Substitutions in a nanobody against a Flavobacterium RelE/ParE family toxin

The target is a type II toxin-antitoxin system RelE/ParE family toxin from Flavobacterium.

Target sequence: MDVFWSGNAQVNYLEVIEQIFEKWNLDIVLRFENQVKELIEKISQYNYICPSSKIVNLHRCIINEHTSLIYKLDGNIINVIDIIFNQSNHKF

Starting nanobody, numbered sequentially along the chain: QVQLVETGGGLVQPGGSLRLSCTASGFSLSLLFETWYRQAPGKQRELVAVILGRRDRTNYTDSVRGRFTISRDNTKNMVYLQMNSLKPEDTAVYYCNVGLSNSWGQGTQVTVSS

Predicted complex (target, then binder):
Amino acid sequence: MDVFWSGNAQVNYLEVIEQIFEKWNLDIVLRFENQVKELIEKISQYNYICPSSKIVNLHRCIINEHTSLIYKLDGNIINVIDIIFNQSNHKF
Amino acid sequence: QVQLVETGGGLVQPGGSLRLSCTASGFSLSLLFETWYRQAPGKQRELVAVILGRRDRTNYTDSVRGRFTISRDNTKNMVYLQMNSLKPEDTAVYYCNVGLSNSWGQGTQVTVSS
């Protein structure tokens, strides 16, 4: 399946990467990137593996204890709508 | 899909310099997180350098710190690796990668030998 990242998702992914780099180190950044890659591969294999969010047709996947990935499916496209912090005031 | 093309490798004497280039096309996320890896014969691919974020923050593996410099030109979607003071242990195929890509290019061979 093709993967598309919204502008909001791109900005927030970078914010998470930069915060991990600031607080910890490059090894943790690489681990986080691997977690995201594995999650997207699982979504490609099992399209609805993650439960629905509060918003219809959006699904929320836990990446780790701090972050989640929000996606929807459009035909053969995985649309990554957002990357969020689990403890934030988010709408999902 | 991301397409990656590495160039600039070659044969150089110890102490010499090379500049590697990477062209990434296809997926725009490449502007946020770019890396160089290398793989010597019979060894696993290892991280060499990373550049990330809009402020071009960089990091390097210890064996190349102070000798290698990663940079990029966002207007051309190009990533560079300037390699100075090259040593025989730097001999490897060098690969670039962009964030979240599972694709690899063919790489570019760097050989440091007398």

All structures and binding outcomes here are computed predictions, with no experimental measurement behind them.

1. If V50I+R54Y is made, the binder is predicted to bind the target worse. In the starting design, these CDR2 residues have modest roles: V50 rests against the target's L26, and R54 only grazes its L14 and E18. The variant has no reliable docked pose, so its contacts cannot be read. Extra bulk at 50 or the loss of a positive charge near the target's glutamate could be responsible. The starting design remains the running best.

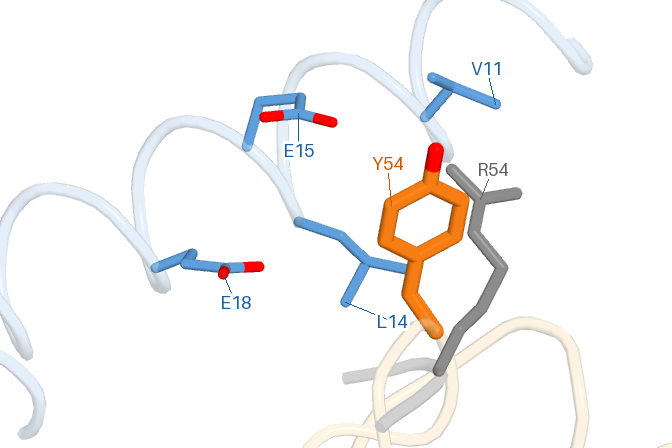
R54Y beside target residues V11, L14, E15 and E18, with the old side chain in gray, the new one in orange and the target's residues in blue. The close-ups each come from a single predicted structure, whose polar contacts are dashed; the discussion ignores those that don't recur across predictions.

2. F27Y+L29F is expected to leave the complex about as stable as before. Both positions are in CDR1. F27 lies against the target's W5, a contact that Y27 does not hold, while F29 reaches W5 and keeps the contact L29 has with the target's Q10. The binder's F33 and L100 also add some packing. One ring seems to take over from another at W5, which may explain the even result. Neither substitution is kept.

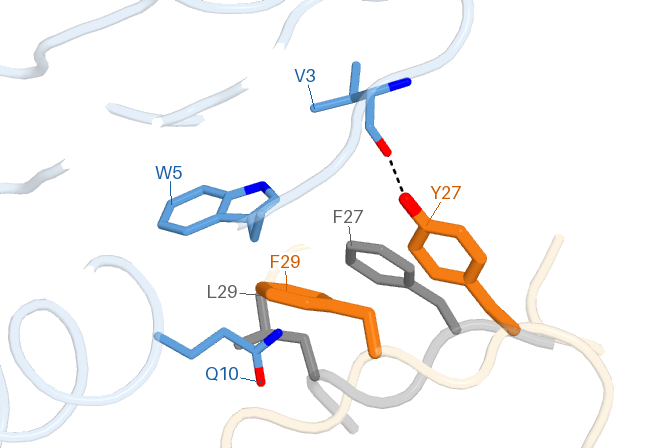
L29F and F27Y with target residues V3, W5 and Q10.

3. With F33P, predicted affinity falls. F33, in CDR1, lays its ring against V29 and E33 on a target helix, and with proline there the model cannot place the binder with confidence. Proline removes the aromatic surface, takes away the backbone NH and restricts the chain, so either poorer packing or a distorted loop could account for the loss. F33 stays.

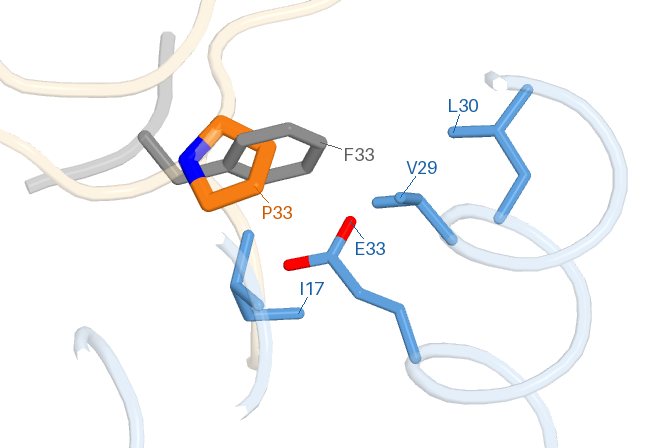
F33P with target residues I17, V29, L30 and E33.

4. Where N59V+G99S is made, predicted affinity climbs. In CDR2, N59 touches the target's F21, whereas V59 packs against both F21 and L26, a nonpolar patch that should suit valine better than an amide. In CDR3, G99 only skims the target's E33, and S99 hydrogen-bonds to it. The binder's F33, R54 and L100 also gain packing on the target's L30, L14 and E33, respectively. Either substitution could be driving the gain, and both go into the new running best.

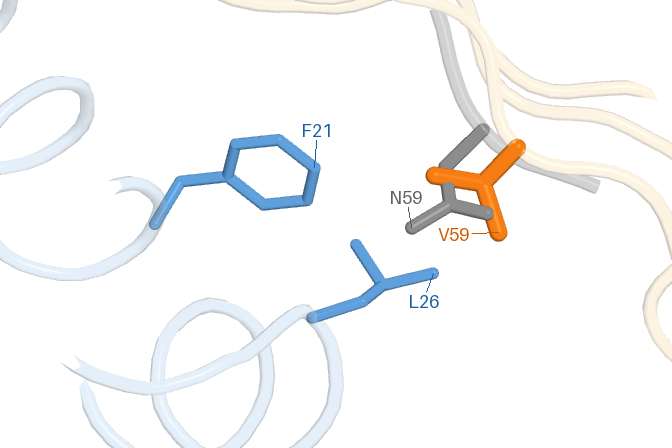
N59V with target residues F21 and L26.

5. If V59N+S99N is made, the binder is predicted to bind less well. Back as asparagine, residue 59 keeps the target's F21 but lets go of L26, and N99 loses the hydrogen bond that serine makes to the target's E33. CDR1 shifts too: S28 and S30 form hydrogen bonds with the target's Q10, while F27 and L32 come off its W5 and Y13. The result fits the earlier reading of 59 and 99, though it again does not separate them. V59 and S99 are retained.

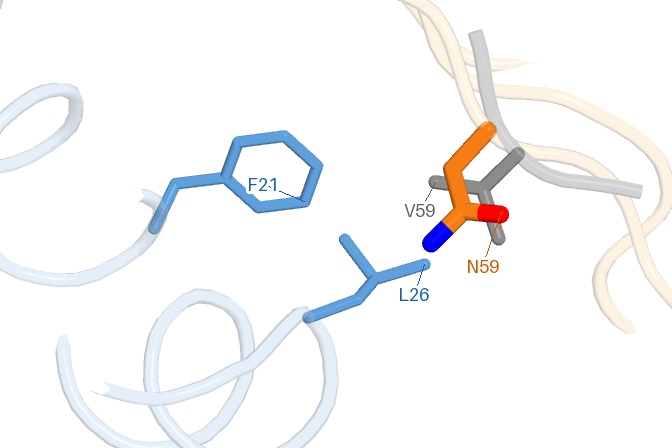
V59N with target residues F21 and L26.

6. S30I+L52I is expected to strengthen the complex. S30 in CDR1 has no lasting contact with the target, but I30 puts a hydrocarbon side chain against the target's W5. In CDR2, I52 keeps the leucine's contacts with the target's I17 and F21 and adds V29. CDR1 rearranges around the target's N-terminal strand: F27 moves from W5 to F4, L29 leaves W5 and Q10, and S28 packs on F4 and hydrogen-bonds to the W5 backbone. A better fit along this strand is a plausible explanation, but the credit belongs to the pair, which becomes the running best.

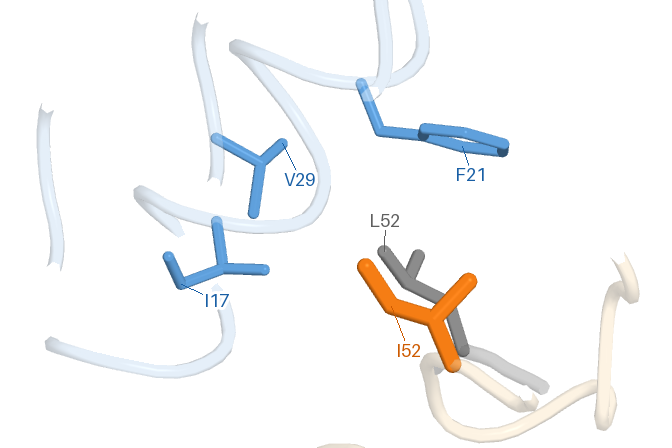
L52I with target residues I17, F21 and V29.

7. With G53I+R54M, predicted affinity falls sharply. In the running best, the binder's R54 packs on the target's L14, forms salt bridges with E15 and E18, and makes a backbone hydrogen bond to E18. M54 keeps only the L14 packing, and I53 finds no stable partner where glycine just brushed L14 and E18. The binder's R55 picks up a salt bridge to E18, but its S28 leaves the target's strand and its I52 loses I17. Removing charge opposite an acidic helix and stiffening CDR2 could both contribute. The variant is dropped.

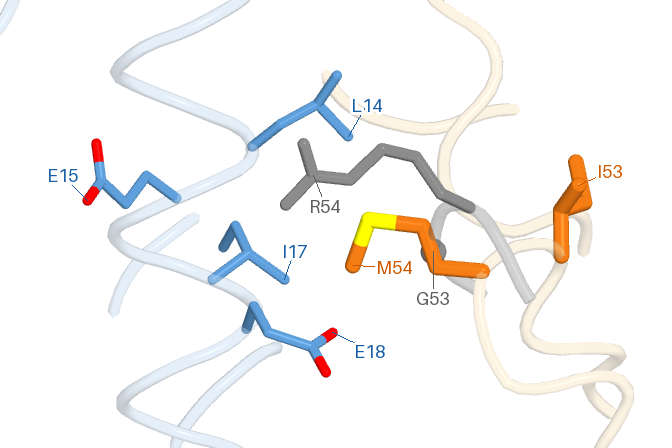
R54M and G53I with target residues L14, E15, I17 and E18.

8. Where L32A is made, the modelled affinity climbs. L32 in CDR1 packs against the target's Y13 and L14, and alanine, although smaller, keeps both and also reaches I17. The binder's S28 gains packing on the target's W5 and its I30 on Y13, while its I52 gives up I17. The likely reading is that leucine holds the loop off the helix, and a methyl group lets it settle closer. This gain comes from a single substitution, and A32 joins the running best.

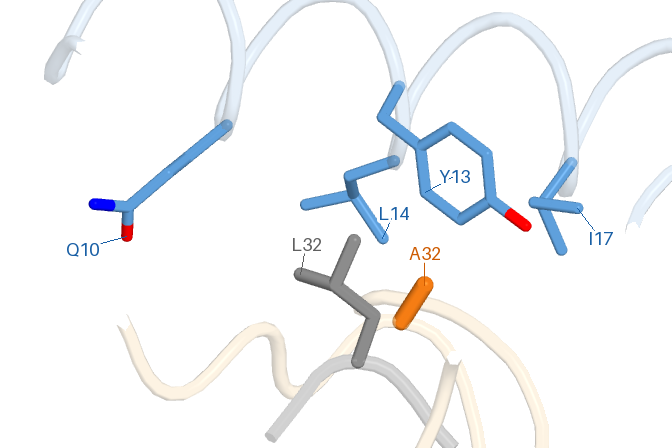
L32A with target residues Q10, Y13, L14 and I17.

9. If L100F is made, the binder is predicted to bind much worse. L100 in CDR3 sits among the target's W5, Y13, E33 and V36, with a backbone hydrogen bond to E33. F100 keeps all of this and adds K37, so the local contacts do not explain the drop. Farther away, the binder's S28, F33 and V59 lose packing on the target's W5, I17 and L26, respectively, although I52 regains I17 and V29. The ring may be too large for the site and unseat the rest of the binder. L100 stays.

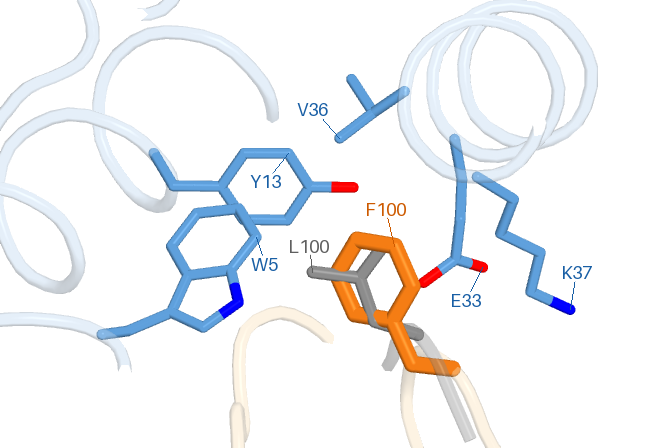
L100F with target residues W5, Y13, E33, V36 and K37.

10. S28T+L100V is expected to leave the strength of the complex essentially unchanged. Like serine, T28 packs on the target's W5 and hydrogen-bonds to its backbone. The shorter V100 no longer reaches the target's V36 but holds W5, Y13 and E33, including the backbone hydrogen bond, and the binder's I52 picks up I17 and V29. Both substitutions preserve the character of the side chain, which probably explains why they are tolerated. The running best is unchanged.

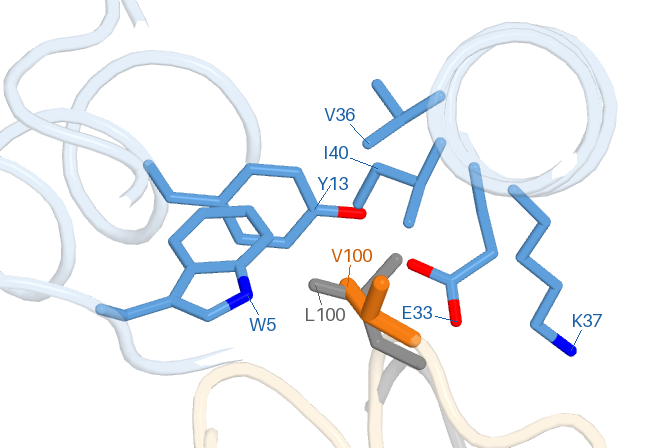
L100V with target residues W5, Y13, E33, V36, K37 and I40.

11. With A32W+L100N, the computed affinity falls steeply. W32 touches only the target's L14, giving up the Y13 and I17 contacts of alanine. N100 keeps only W5, losing Y13, V36 and both the packing and the hydrogen bond at E33. The binder's S28 and I30 also lose the packing they gained with L32A. A large ring where a small residue does well and a polar amide in a largely nonpolar site are both plausible causes, and their shares are unknown. Neither is carried forward.

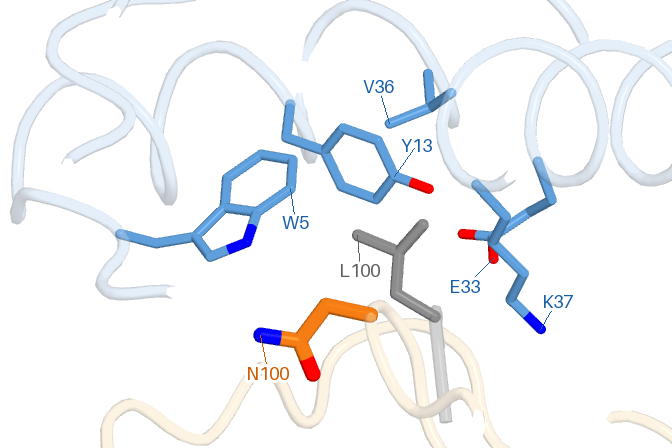
L100N with target residues W5, Y13, E33, V36 and K37.

12. Where S28T is made alone, predicted affinity is roughly preserved. T28 still packs against the target's W5, but this time lacks the hydrogen bond to the W5 backbone. Since threonine gives a similar outcome with that bond in variant 10 and without it here, the bond does not appear decisive in itself. S28 stays in the running best.

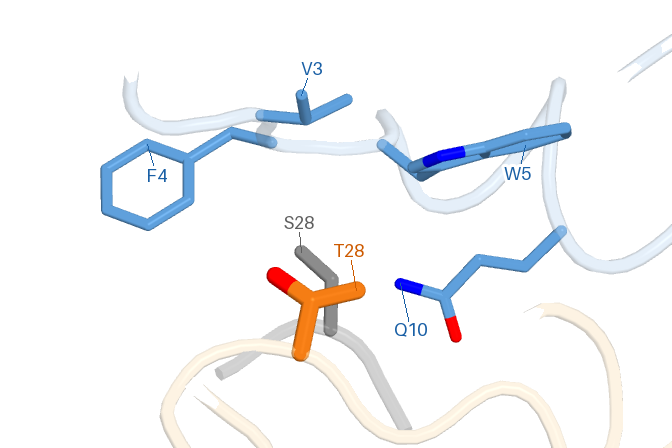
S28T with target residues V3, F4, W5 and Q10.

13. If G53A is made, the binder is predicted to bind more weakly. G53 makes only glancing contact with the target's L14 and E18, while A53 packs on L14, so the contacts give no reason for the loss. CDR2 may need a backbone conformation here that glycine adopts more easily than other residues. That would also fit variant 7, where G53I may have done some of the damage. Glycine is kept.

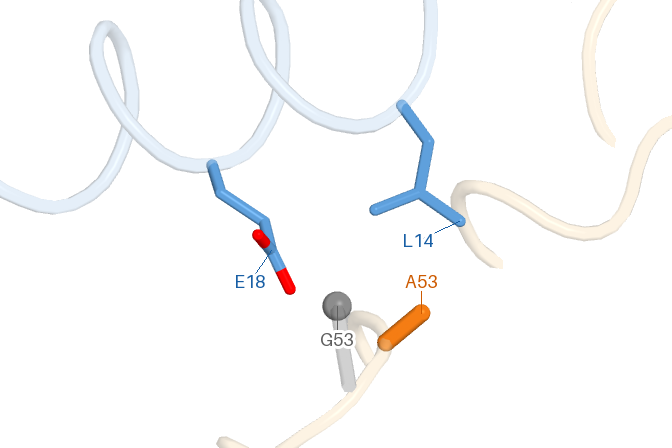
G53A with target residues L14 and E18.

14. L100V on its own is expected to leave the complex about as strong as it was. As in variant 10, valine loses the target's V36 but keeps the packing on W5, Y13 and E33 and the backbone hydrogen bond to E33. Reaching V36 therefore seems dispensable, and the site appears to forgive a slightly smaller side chain more readily than a larger one. With nothing gained, L100 remains.

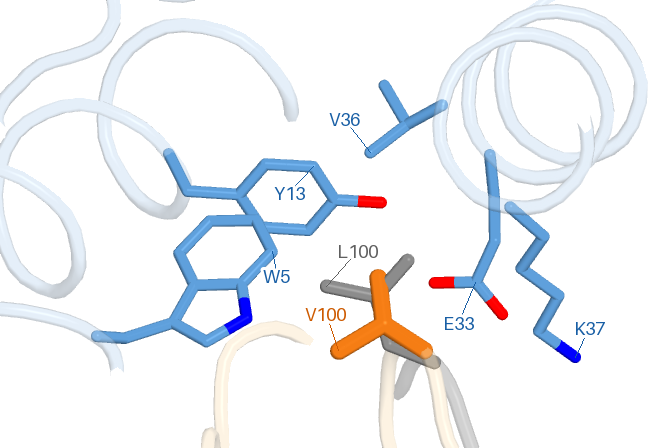
L100V with target residues W5, Y13, E33, V36 and K37.

15. With S28N+S101W, predicted affinity stays about where it was. N28 keeps serine's packing and hydrogen bond at the target's W5 and extends to F4. In CDR3, W101 makes the same backbone hydrogen bond to the target's K37 as S101, and its ring finds no packing partner, so this side chain probably matters little. The binder's neighboring N102 gains a hydrogen bond and packing with K37, to no evident net benefit. Neither substitution is adopted.

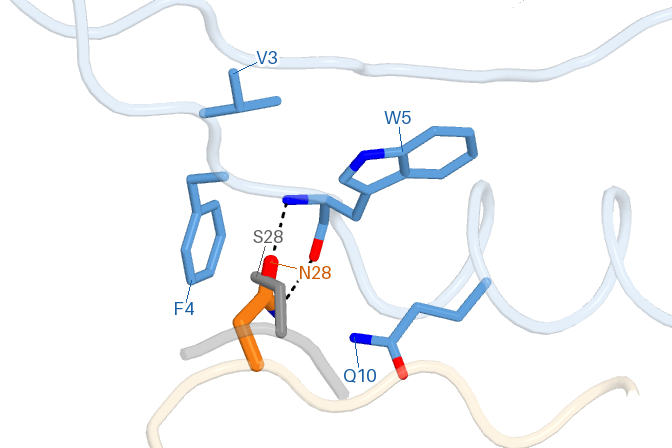
S28N with target residues V3, F4, W5 and Q10.

16. Where I52F is made, predicted affinity drops a long way. Both I52 and F52 pack against the target's F21, so the larger side chain gains no new partner. Meanwhile, in CDR1, S28 loses its packing on the target's W5 and A32 loses I17. Much as with L100F, the ring may prop the two surfaces apart and disturb contacts some distance away. I52 is retained.

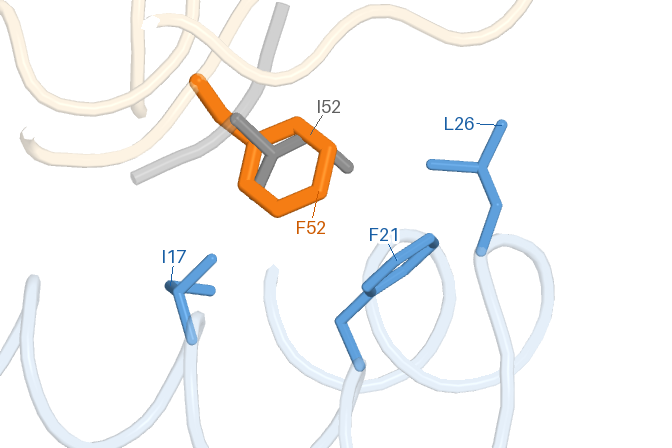
I52F with target residues I17, F21 and L26.

17. If L100I is made, the binder is predicted to bind about equally well. Isoleucine reproduces the leucine's packing on the target's W5, Y13, E33 and V36, along with the backbone hydrogen bond to E33. Taken with the other variants at 100, this suggests that moderate size and aliphatic character matter more than where the side chain branches. The running best keeps leucine.

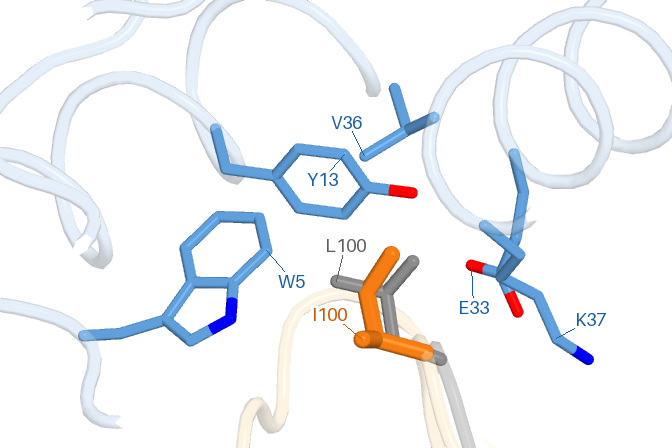
L100I with target residues W5, Y13, E33, V36 and K37.

18. N102R is expected to make little difference to the complex. N102 in CDR3 only grazes the target's K37, whereas R102 packs against it and hydrogen-bonds to its backbone. These contacts may be too exposed to add much, or may be offset by placing one positive charge beside another. The substitution is not kept.

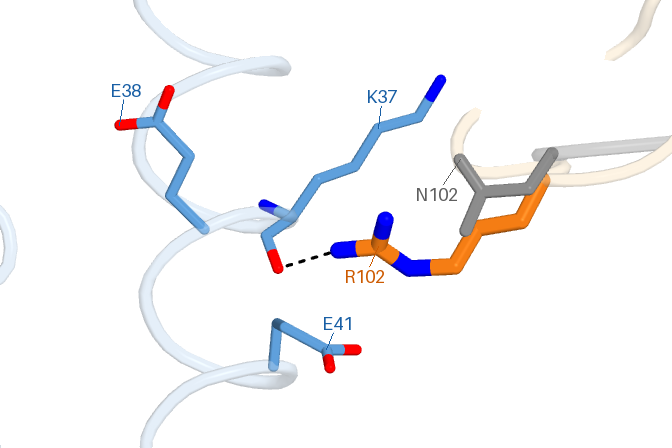
N102R with target residues K37, E38 and E41.

The best design overall is variant 8, which carries S30I+L32A+L52I+N59V+G99S. It is predicted to bind far better than the starting design, with a confidently modelled interface.

Final sequence: QVQLVETGGGLVQPGGSLRLSCTASGFSLILAFETWYRQAPGKQRELVAVIIGRRDRTVYTDSVRGRFTISRDNTKNMVYLQMNSLKPEDTAVYYCNVSLSNSWGQGTQVTVSS

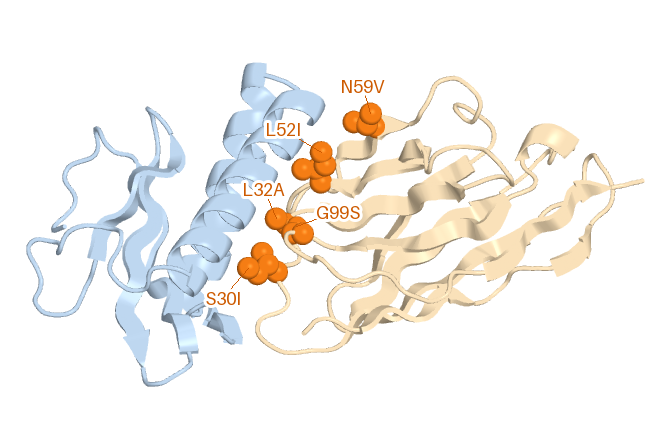
The whole final complex, with the target in pale blue, the binder in pale orange and the side chains that differ from the start as orange spheres.

The predictions favor a binder that covers the target's nonpolar helical surface and the nearby W5 with closely fitted side chains. In CDR1, that means a small residue at 32 against the target's Y13, L14 and I17, the clearest gain from a single substitution. Beside it, I30 covers the target's W5, Q10 and Y13, and F33 lies across its I17, V29, L30 and E33. Position 28 accepts serine, threonine or asparagine next to the target's strand.

In CDR2, the favored design places the aliphatic V50, I52 and V59 over the target's F21 and L26 and keeps glycine at 53. Its R54 pairs with the target's E18, and R55 and R57 with E22. In CDR3, position 100 needs a medium aliphatic residue, whether leucine, isoleucine or valine, while backbone hydrogen bonds from 100 and 101 hold the target's E33 and K37. Serine at 99 arrives as part of a favorable pair, although its hydrogen bond to E33 is not among the final model's steady contacts. The side chains tried at 101 and 102 make little difference.

The predictions argue against phenylalanine at 52 or 100, proline at 33 and even alanine at 53. Tryptophan at 32, asparagine at 99 or 100 and loss of R54 are also suspect, though each appears only in combination. On this target, added contacts often bring no predicted gain, and the models favor side chains that seem to let the whole interface sit close.